# Mutating a minibinder against a Pseudomonas thioesterase domain-containing protein

The target, a Pseudomonas thioesterase domain-containing protein or one domain of it: MIANEPTSDSPLLPIPAGFEPLRRPDGQYGFVQHCQGIYLHSERRVVAARVLPVHLNALNIAHGGFLATLADTAFGALLRLAGDFPQAPVTIEMSVDYIHPARPDAWIEAHLEVHKLGRNLCRASLGLMDGTQLIVRAKGTFMANPPSLRDTPRRETCAV

The starting minibinder, 63 residues long: MKEFKSEEEFYDFLPKIMILVQSYKVLKERFSPEETKNKLRALARALNISEEDFEDYVDDLMN

The predicted pose of the binder on its target:
Amino acid sequence: MIANEPTSDSPLLPIPAGFEPLRRPDGQYGFVQHCQGIYLHSERRVVAARVLPVHLNALNIAHGGFLATLADTAFGALLRLAGDFPQAPVTIEMSVDYIHPARPDAWIEAHLEVHKLGRNLCRASLGLMDGTQLIVRAKGTFMANPPSLRDTPRRETCAV
Amino acid sequence: MKEFKSEEEFYDFLPKIMILVQSYKVLKERFSPEETKNKLRALARALNISEEDFEDYVDDLMN
């Protein structure tokens, strides 16, 4: 059972075929996994999310910070695949335009457009889509070839 | 492609690239590409970015 999913016998809205929970290459639980509801379709090269109750703001639409996290995550995962990089590029700058609110339970797909797959820097944009509805337009600059992720001797719940 | 020999080297380098990229975003609105690149080169020298790294990163950034 994925730690962030309910244990109820009644299934929530189905996840489209081919999508699997987005995982770190080292298999560890991190920020993206803690956000819940973020998936990857590796063959289609699409990152997606189900908008869950935990993602909603006081107006009952997806929190702008969650949508920004989804966009940043999609850039990293999809640029890694597009460039065949050993690890996700580091975000240097990213801008996010909020075009339309994302409703509860929406299935939001991130579709990447690469502008430059440089040896050192990548430039890209993407759209977060609910079906044919554009939710977010994002763009950014990312630095390729960061150092390998370093695992800590143990996982701590405290900051430091 | 630049390869970092250590995490410390990467963390020392990353802020320099952040500065270059942020400066580019502002400079490109006010100056020609040639003038922008010249100003970025001066900045890179002040940040102790090698000429080779400057050319590599700025090529990816501007082209």

The site combined a largely nonpolar strand surface on the target (Val90, Ile92, Leu121, Thr141, Met143) with charged Glu93 and Arg123 and two loops, Gly118–Asn120 and Asn145–Pro147. The binder met it with its N-terminal loop and helices 1 and 3.

All structures and binding changes described here were predicted by a model, and none was measured. Each step mutated the working design, the best one so far, and was compared with it.

## Step 1: Phe10Tyr and Leu61Glu

Binder Phe10, in helix 1, lay against target Met143, Pro146 and Pro147. In helix 3, Leu61 touched target Leu121 and hydrogen-bonded through its backbone to Arg123. Computed binding went down. The model could not place this variant reliably, so contacts offered no explanation.

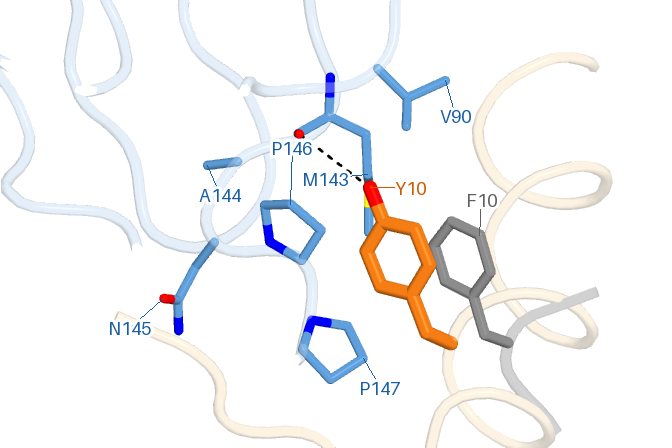
Phe10Tyr near target Met143, Pro146 and Pro147, with the old side chain gray, the new one orange and target residues blue. Only one of the repeated predictions is pictured each time, with dashes for its possible hydrogen bonds; the text counts only contacts that most of the models share.

## Step 2: Phe10Ile and Asn63His

A branched side chain replaced the ring on target Met143 and the prolines, while histidine replaced terminal Asn63, which grazed target Lys116 and Arg123. The pair sent computed binding down, with no dependable pose. Isoleucine may have covered the prolines less well than a flat ring.

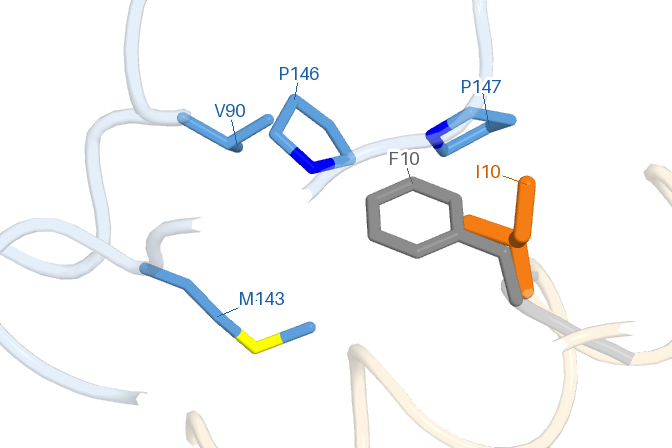
Phe10Ile, overlaid on the earlier pose, near target Met143, Pro146 and Pro147.

## Step 3: Lys25His and Asp60His

Lys25, in helix 1, formed a salt bridge with target Glu93. Asp60, in helix 3, hydrogen-bonded to the backbone of target Arg119, Asn120 and Leu121. Computed binding went down and the pose was uncertain. Histidine probably could not reproduce a carboxylate's grip on several backbone groups.

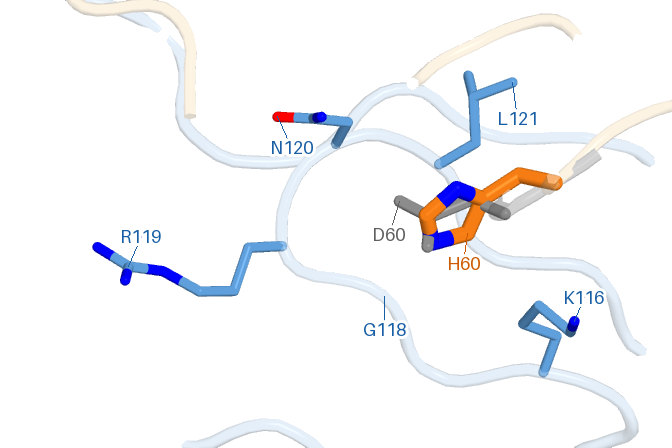
Asp60His beside target Arg119, Asn120 and Leu121.

## Step 4: Phe10Trp and Val21Tyr

Two helix 1 residues grew: Phe10, on target Met143 and the prolines, and Val21, on target Ile92 and Thr141. Computed binding went down. Crowding was plausible, though no trustworthy structure emerged to show it.

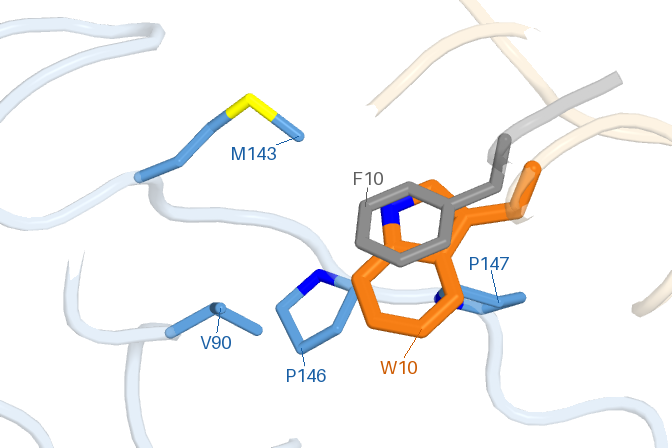
Phe10Trp near target Val90, Met143, Pro146 and Pro147.

## Step 5: Glu7Lys and Leu61Glu

Glu7, in helix 1, had no regular partner, whereas Leu61 rested on target Leu121. With both changed, computed binding went down. Lys7 reached target Leu149 and Glu61 formed a salt bridge with target Arg123, but binder Tyr57 left target Asn120 and Met143. The new charge pair apparently did not repay the lost packing.

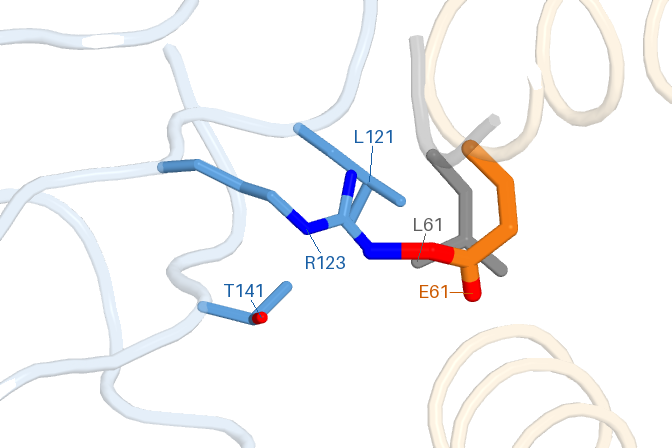
Leu61Glu near target Leu121, Arg123 and Thr141.

## Step 6: Tyr57Ile and Asn63Asp

Tyr57, in helix 3, spanned target Asn120, Leu121 and Met143, while binder Asn63 made only glancing contact. Computed binding stayed about level. Ile57 touched only target Asn120, and Asp63 paired with target Arg123. Either the ring was dispensable or gains elsewhere offset its loss.

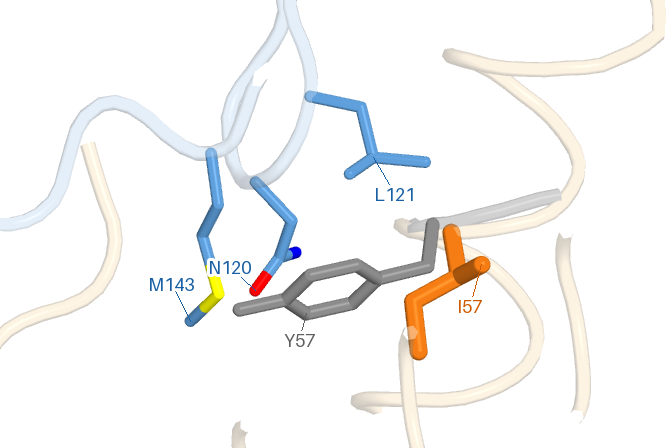
Tyr57Ile near target Asn120, Leu121 and Met143.

## Step 7: Tyr57His and Leu61Phe

Both original residues leaned on target Leu121. Replacing them brought computed binding down. His57 hydrogen-bonded to target Asn120 and Phe61 still touched target Leu121, but binder Asp60 lost its bonds to those two residues' backbone. The new rings may have unsettled this neighbor.

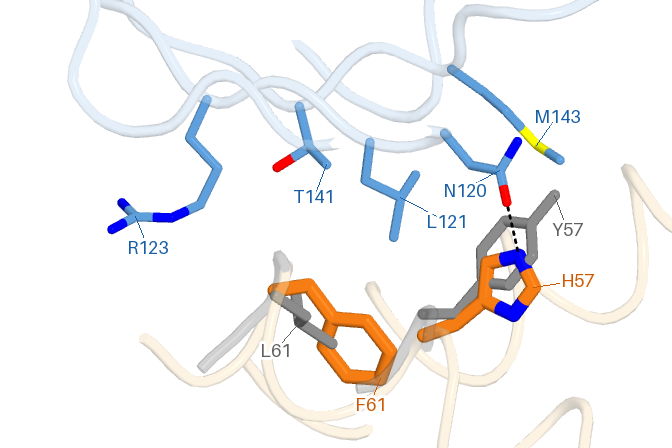
Tyr57His and Leu61Phe near target Asn120, Leu121 and Arg123.

## Step 8: Leu14Met and Leu61Asp

Leu14, in helix 1, covered target Val90 and Met143, and Leu61 covered target Leu121. Computed binding went down sharply, leaving no reliable pose. A short, charged side chain on a nonpolar surface was a likely cost, although the methionine may have contributed.

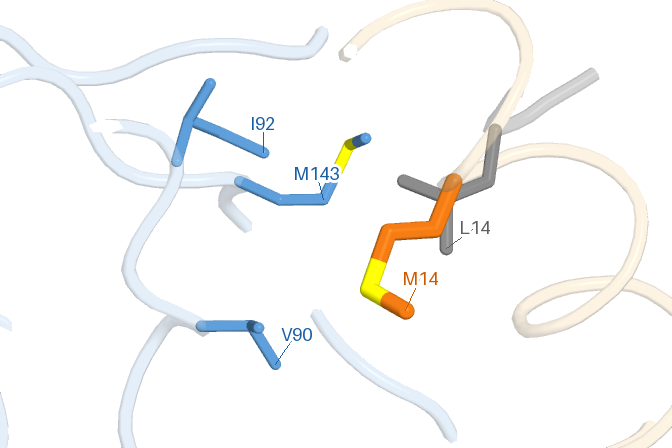
Leu14Met near target Val90, Ile92 and Met143.

## Step 9: Lys2Glu and Lys25Thr

Lys2, in the N-terminal loop, brushed target Asn120 and Asn145, while Lys25 paired with target Glu93. There was little change in computed binding. Neither new residue held a lasting contact, though binder Asp56 gained a salt bridge with target Arg119. The Lys25 bridge therefore seemed expendable.

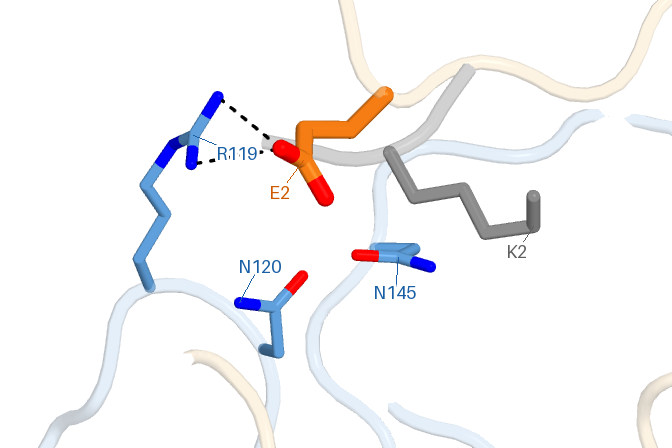
Lys2Glu near target Arg119, Asn120 and Asn145, with the old binder overlaid on the new pose.

## Step 10: Leu61Phe and Asn63Gln

Leu61 sat on target Leu121, and Asn63 skimmed target Lys116 and Arg123. Computed binding went down. Phe61 kept the packing, and the backbone bond to target Arg123 passed to binder Gln63. These similar contacts did not explain the decline.

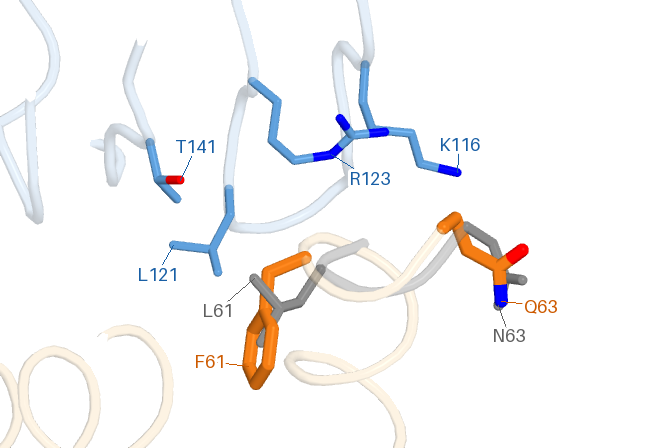
Leu61Phe and Asn63Gln near target Lys116, Leu121 and Arg123.

## Step 11: Glu7Gln and Tyr57Leu

This step neutralized the unengaged Glu7 and removed the ring touching target Asn120, Leu121 and Met143. Computed binding held roughly steady. Gln7 bonded to the backbone of target Leu149, and Leu57 retained target Asn120 and Leu121, again suggesting that position 57 needed no ring.

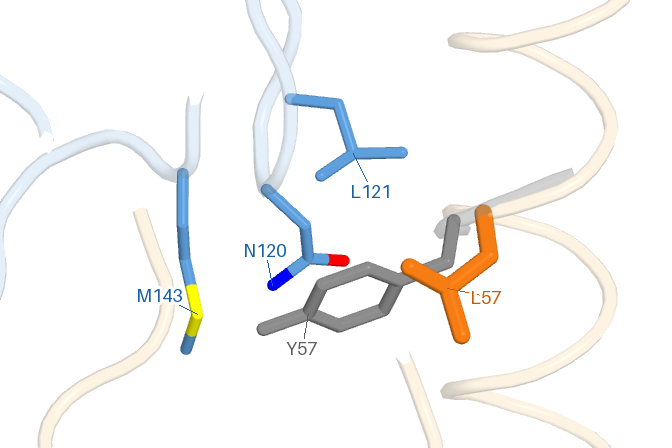
Tyr57Leu near target Asn120, Leu121 and Met143.

## Step 12: Val21Tyr and Asn63Glu

Val21, against target Ile92 and Thr141, was enlarged, and the binder's loosely engaged Asn63 became acidic. Computed binding went down steeply, without a credible pose. Both variants containing Tyr21 had now lost ground, hinting at limited room there, though neither isolated it.

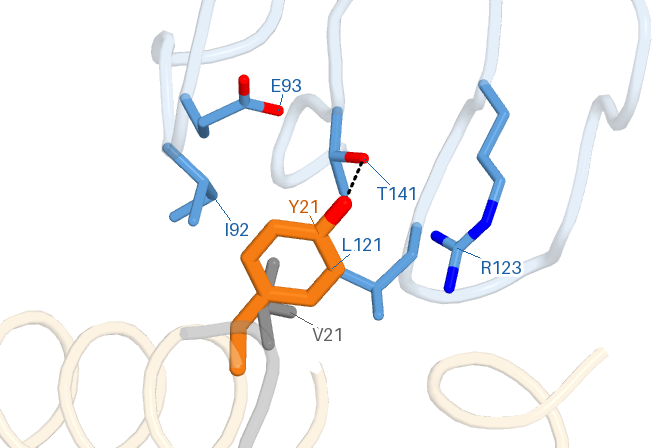
Val21Tyr near target Ile92, Leu121 and Thr141.

## Step 13: Asp56Lys and Asp60Trp

In helix 3, Asp56 scarcely reached target Asn120, while Asp60 gripped the target backbone from Arg119 to Leu121. Computed binding was about unchanged, and the starting sequence remained the working design. The binder shifted, with Lys56 free and Trp60 lying against target Lys116, Leu121, Cys122 and Arg123. Broad packing may have substituted for the lost hydrogen bonds.

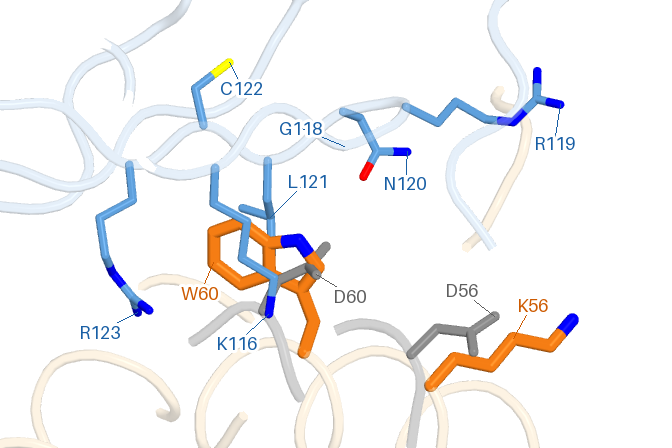
Asp60Trp and Asp56Lys near target Lys116, Asn120, Leu121 and Arg123.

## Step 14: Phe4Tyr and Tyr57Thr

Phe4, in the N-terminal loop, touched target Met143, as did binder Tyr57, which also met target Asn120 and Leu121. Computed binding went up substantially, and both mutations entered the working design.

Tyr4 settled on target Pro147, while Thr57 hydrogen-bonded to target Asn120 and still touched Leu121. Binder Lys2 gained a backbone-to-backbone bond with target Arg119. Threonine's hydroxyl and methyl groups plausibly suited this half-polar spot, but neither mutation could be credited alone.

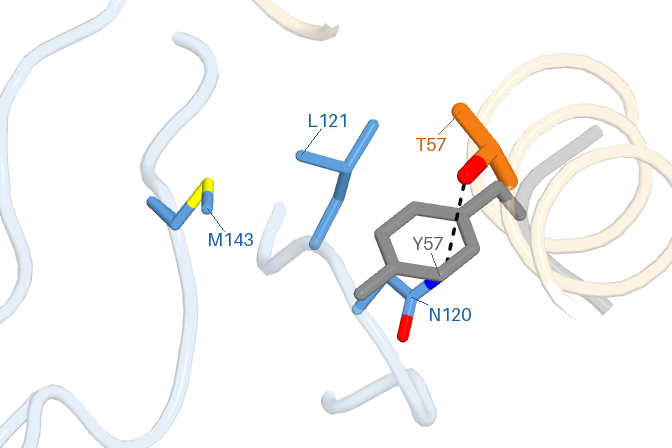
Tyr57Thr near target Asn120, Leu121 and Met143.

## Step 15: Met1Arg and Phe10Tyr

Binder Met1 now lay among target loop residues including Phe85, Arg119 and Asn145, and Phe10 covered target Val90, Met143 and the prolines. Computed binding went up, so both mutations were kept.

Arg1 hydrogen-bonded to the backbone of target Gly83. Tyr10 preserved the ring's packing and bonded to the backbone of target Met143, although that bond did not persist in later designs. Tyr10 had fared differently in step 1, perhaps because of Leu61Glu or the earlier sequence background.

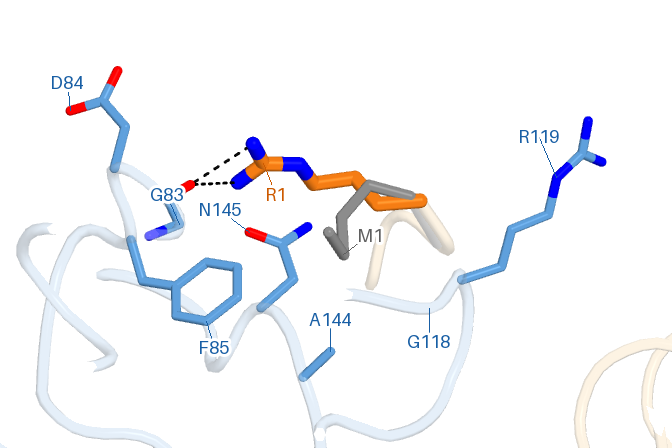
Met1Arg near target Gly83, Asp84, Phe85 and Asn145.

## Step 16: Gln22His and Lys25Leu

Gln22, in helix 1, only brushed target Ile92 and Glu93, and binder Lys25 held its salt bridge to the latter. The changes took computed binding up and were carried forward. His22 hydrogen-bonded to the backbone of target Ile92, and both new side chains rested against target Glu93. That bond and packing may have outweighed a charge pair, which water can weaken.

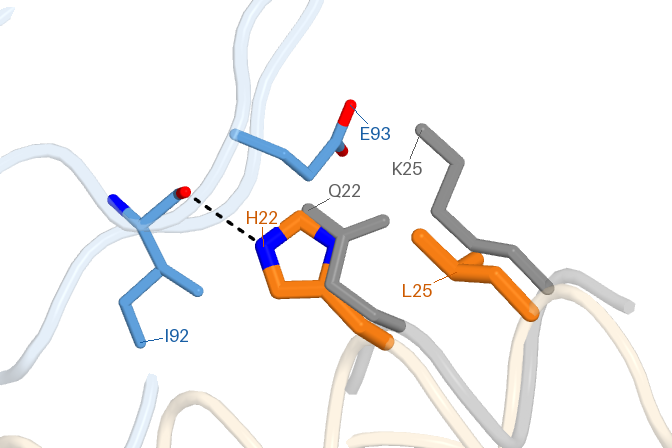
Gln22His and Lys25Leu beside target Ile92 and Glu93.

## Step 17: Thr57Met and Asp60Tyr

Thr57 bonded to target Asn120, and Asp60 to the target backbone around it. Computed binding went down heavily, and the binder could not be placed with confidence. Since larger residues had been tolerated at each position before, losing both polar anchors together may have been the problem.

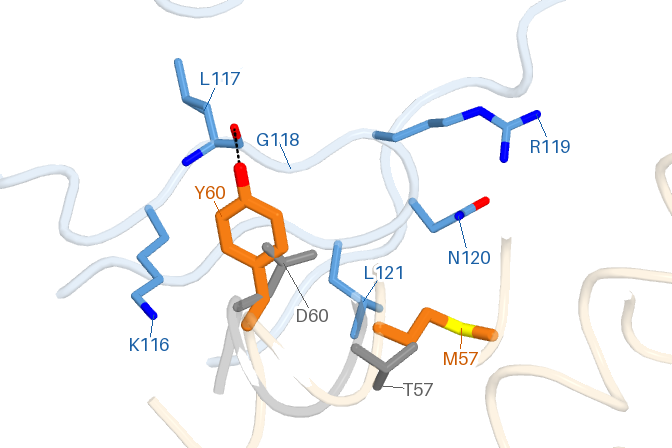
Asp60Tyr and Thr57Met near target Arg119, Asn120 and Leu121.

## Step 18: Tyr4Phe and Tyr10Phe

This step removed the hydroxyls from Tyr4, on target Met143 and Pro147, and Tyr10, on target Val90, Met143 and both prolines. Computed binding went down, so the tyrosines stayed. Phe4 kept its contacts, but Phe10 lost target Val90 and Met143. At least one hydroxyl appeared useful, possibly by positioning its ring.

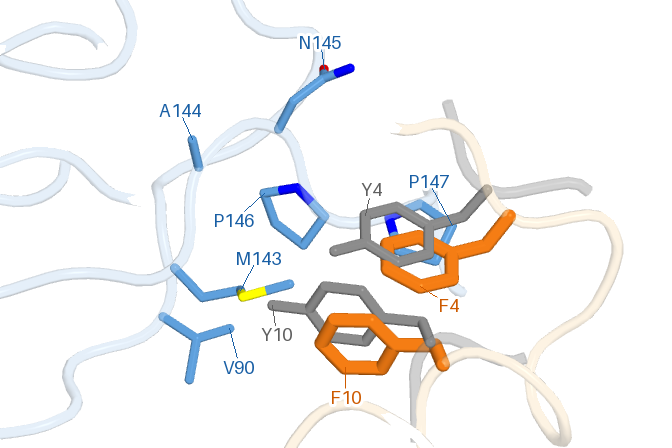
Tyr10Phe and Tyr4Phe near target Val90, Met143, Pro146 and Pro147.

## The final design

The best design came from step 16 and carried Met1Arg, Phe4Tyr, Phe10Tyr, Gln22His, Lys25Leu and Tyr57Thr. Its computed binding was far above the starting design's, and its interface was confidently predicted.

Its sequence: RKEYKSEEEYYDFLPKIMILVHSYLVLKERFSPEETKNKLRALARALNISEEDFEDTVDDLMN

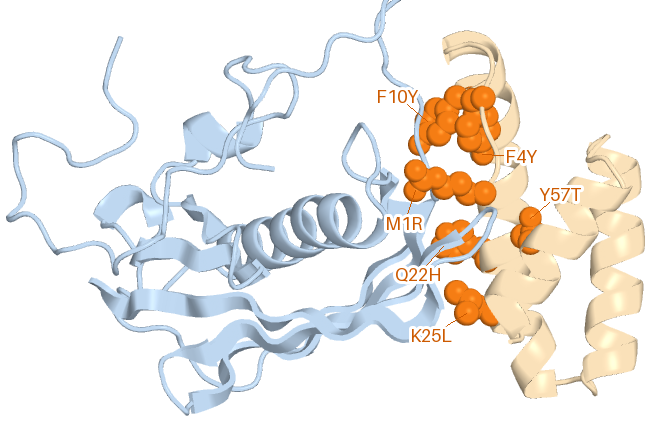
The final complex, with the target pale blue, the binder pale orange and side chains differing from the start as orange spheres.

## What this target wants from a binder

The predictions favored a nonpolar helix face, with binder Leu14, Ile17, Met18 and a compact Val21 over target Val90, Ile92 and Met143. Beside it, tyrosines at binder positions 4 and 10 covered target Met143 and the neighboring prolines, while Leu61 rested on target Leu121.

Around that core they favored hydrogen bonds, often to the target's backbone: from binder Arg1 to target Gly83 and Asp84, from His22 to target Ile92, and from Asp60 to target Arg119 through Leu121. Small, polar Thr57 suited target Asn120. Because mutations came in pairs, these individual preferences remain inferences.

The predictions disfavored variants with tyrosine at binder position 21, isoleucine or tryptophan at 10, an acid or phenylalanine at 61, or bulky replacements for Thr57 and Asp60 together. Salt bridges were a poor guide: computed binding went down in a step that added one and up in a step that removed one.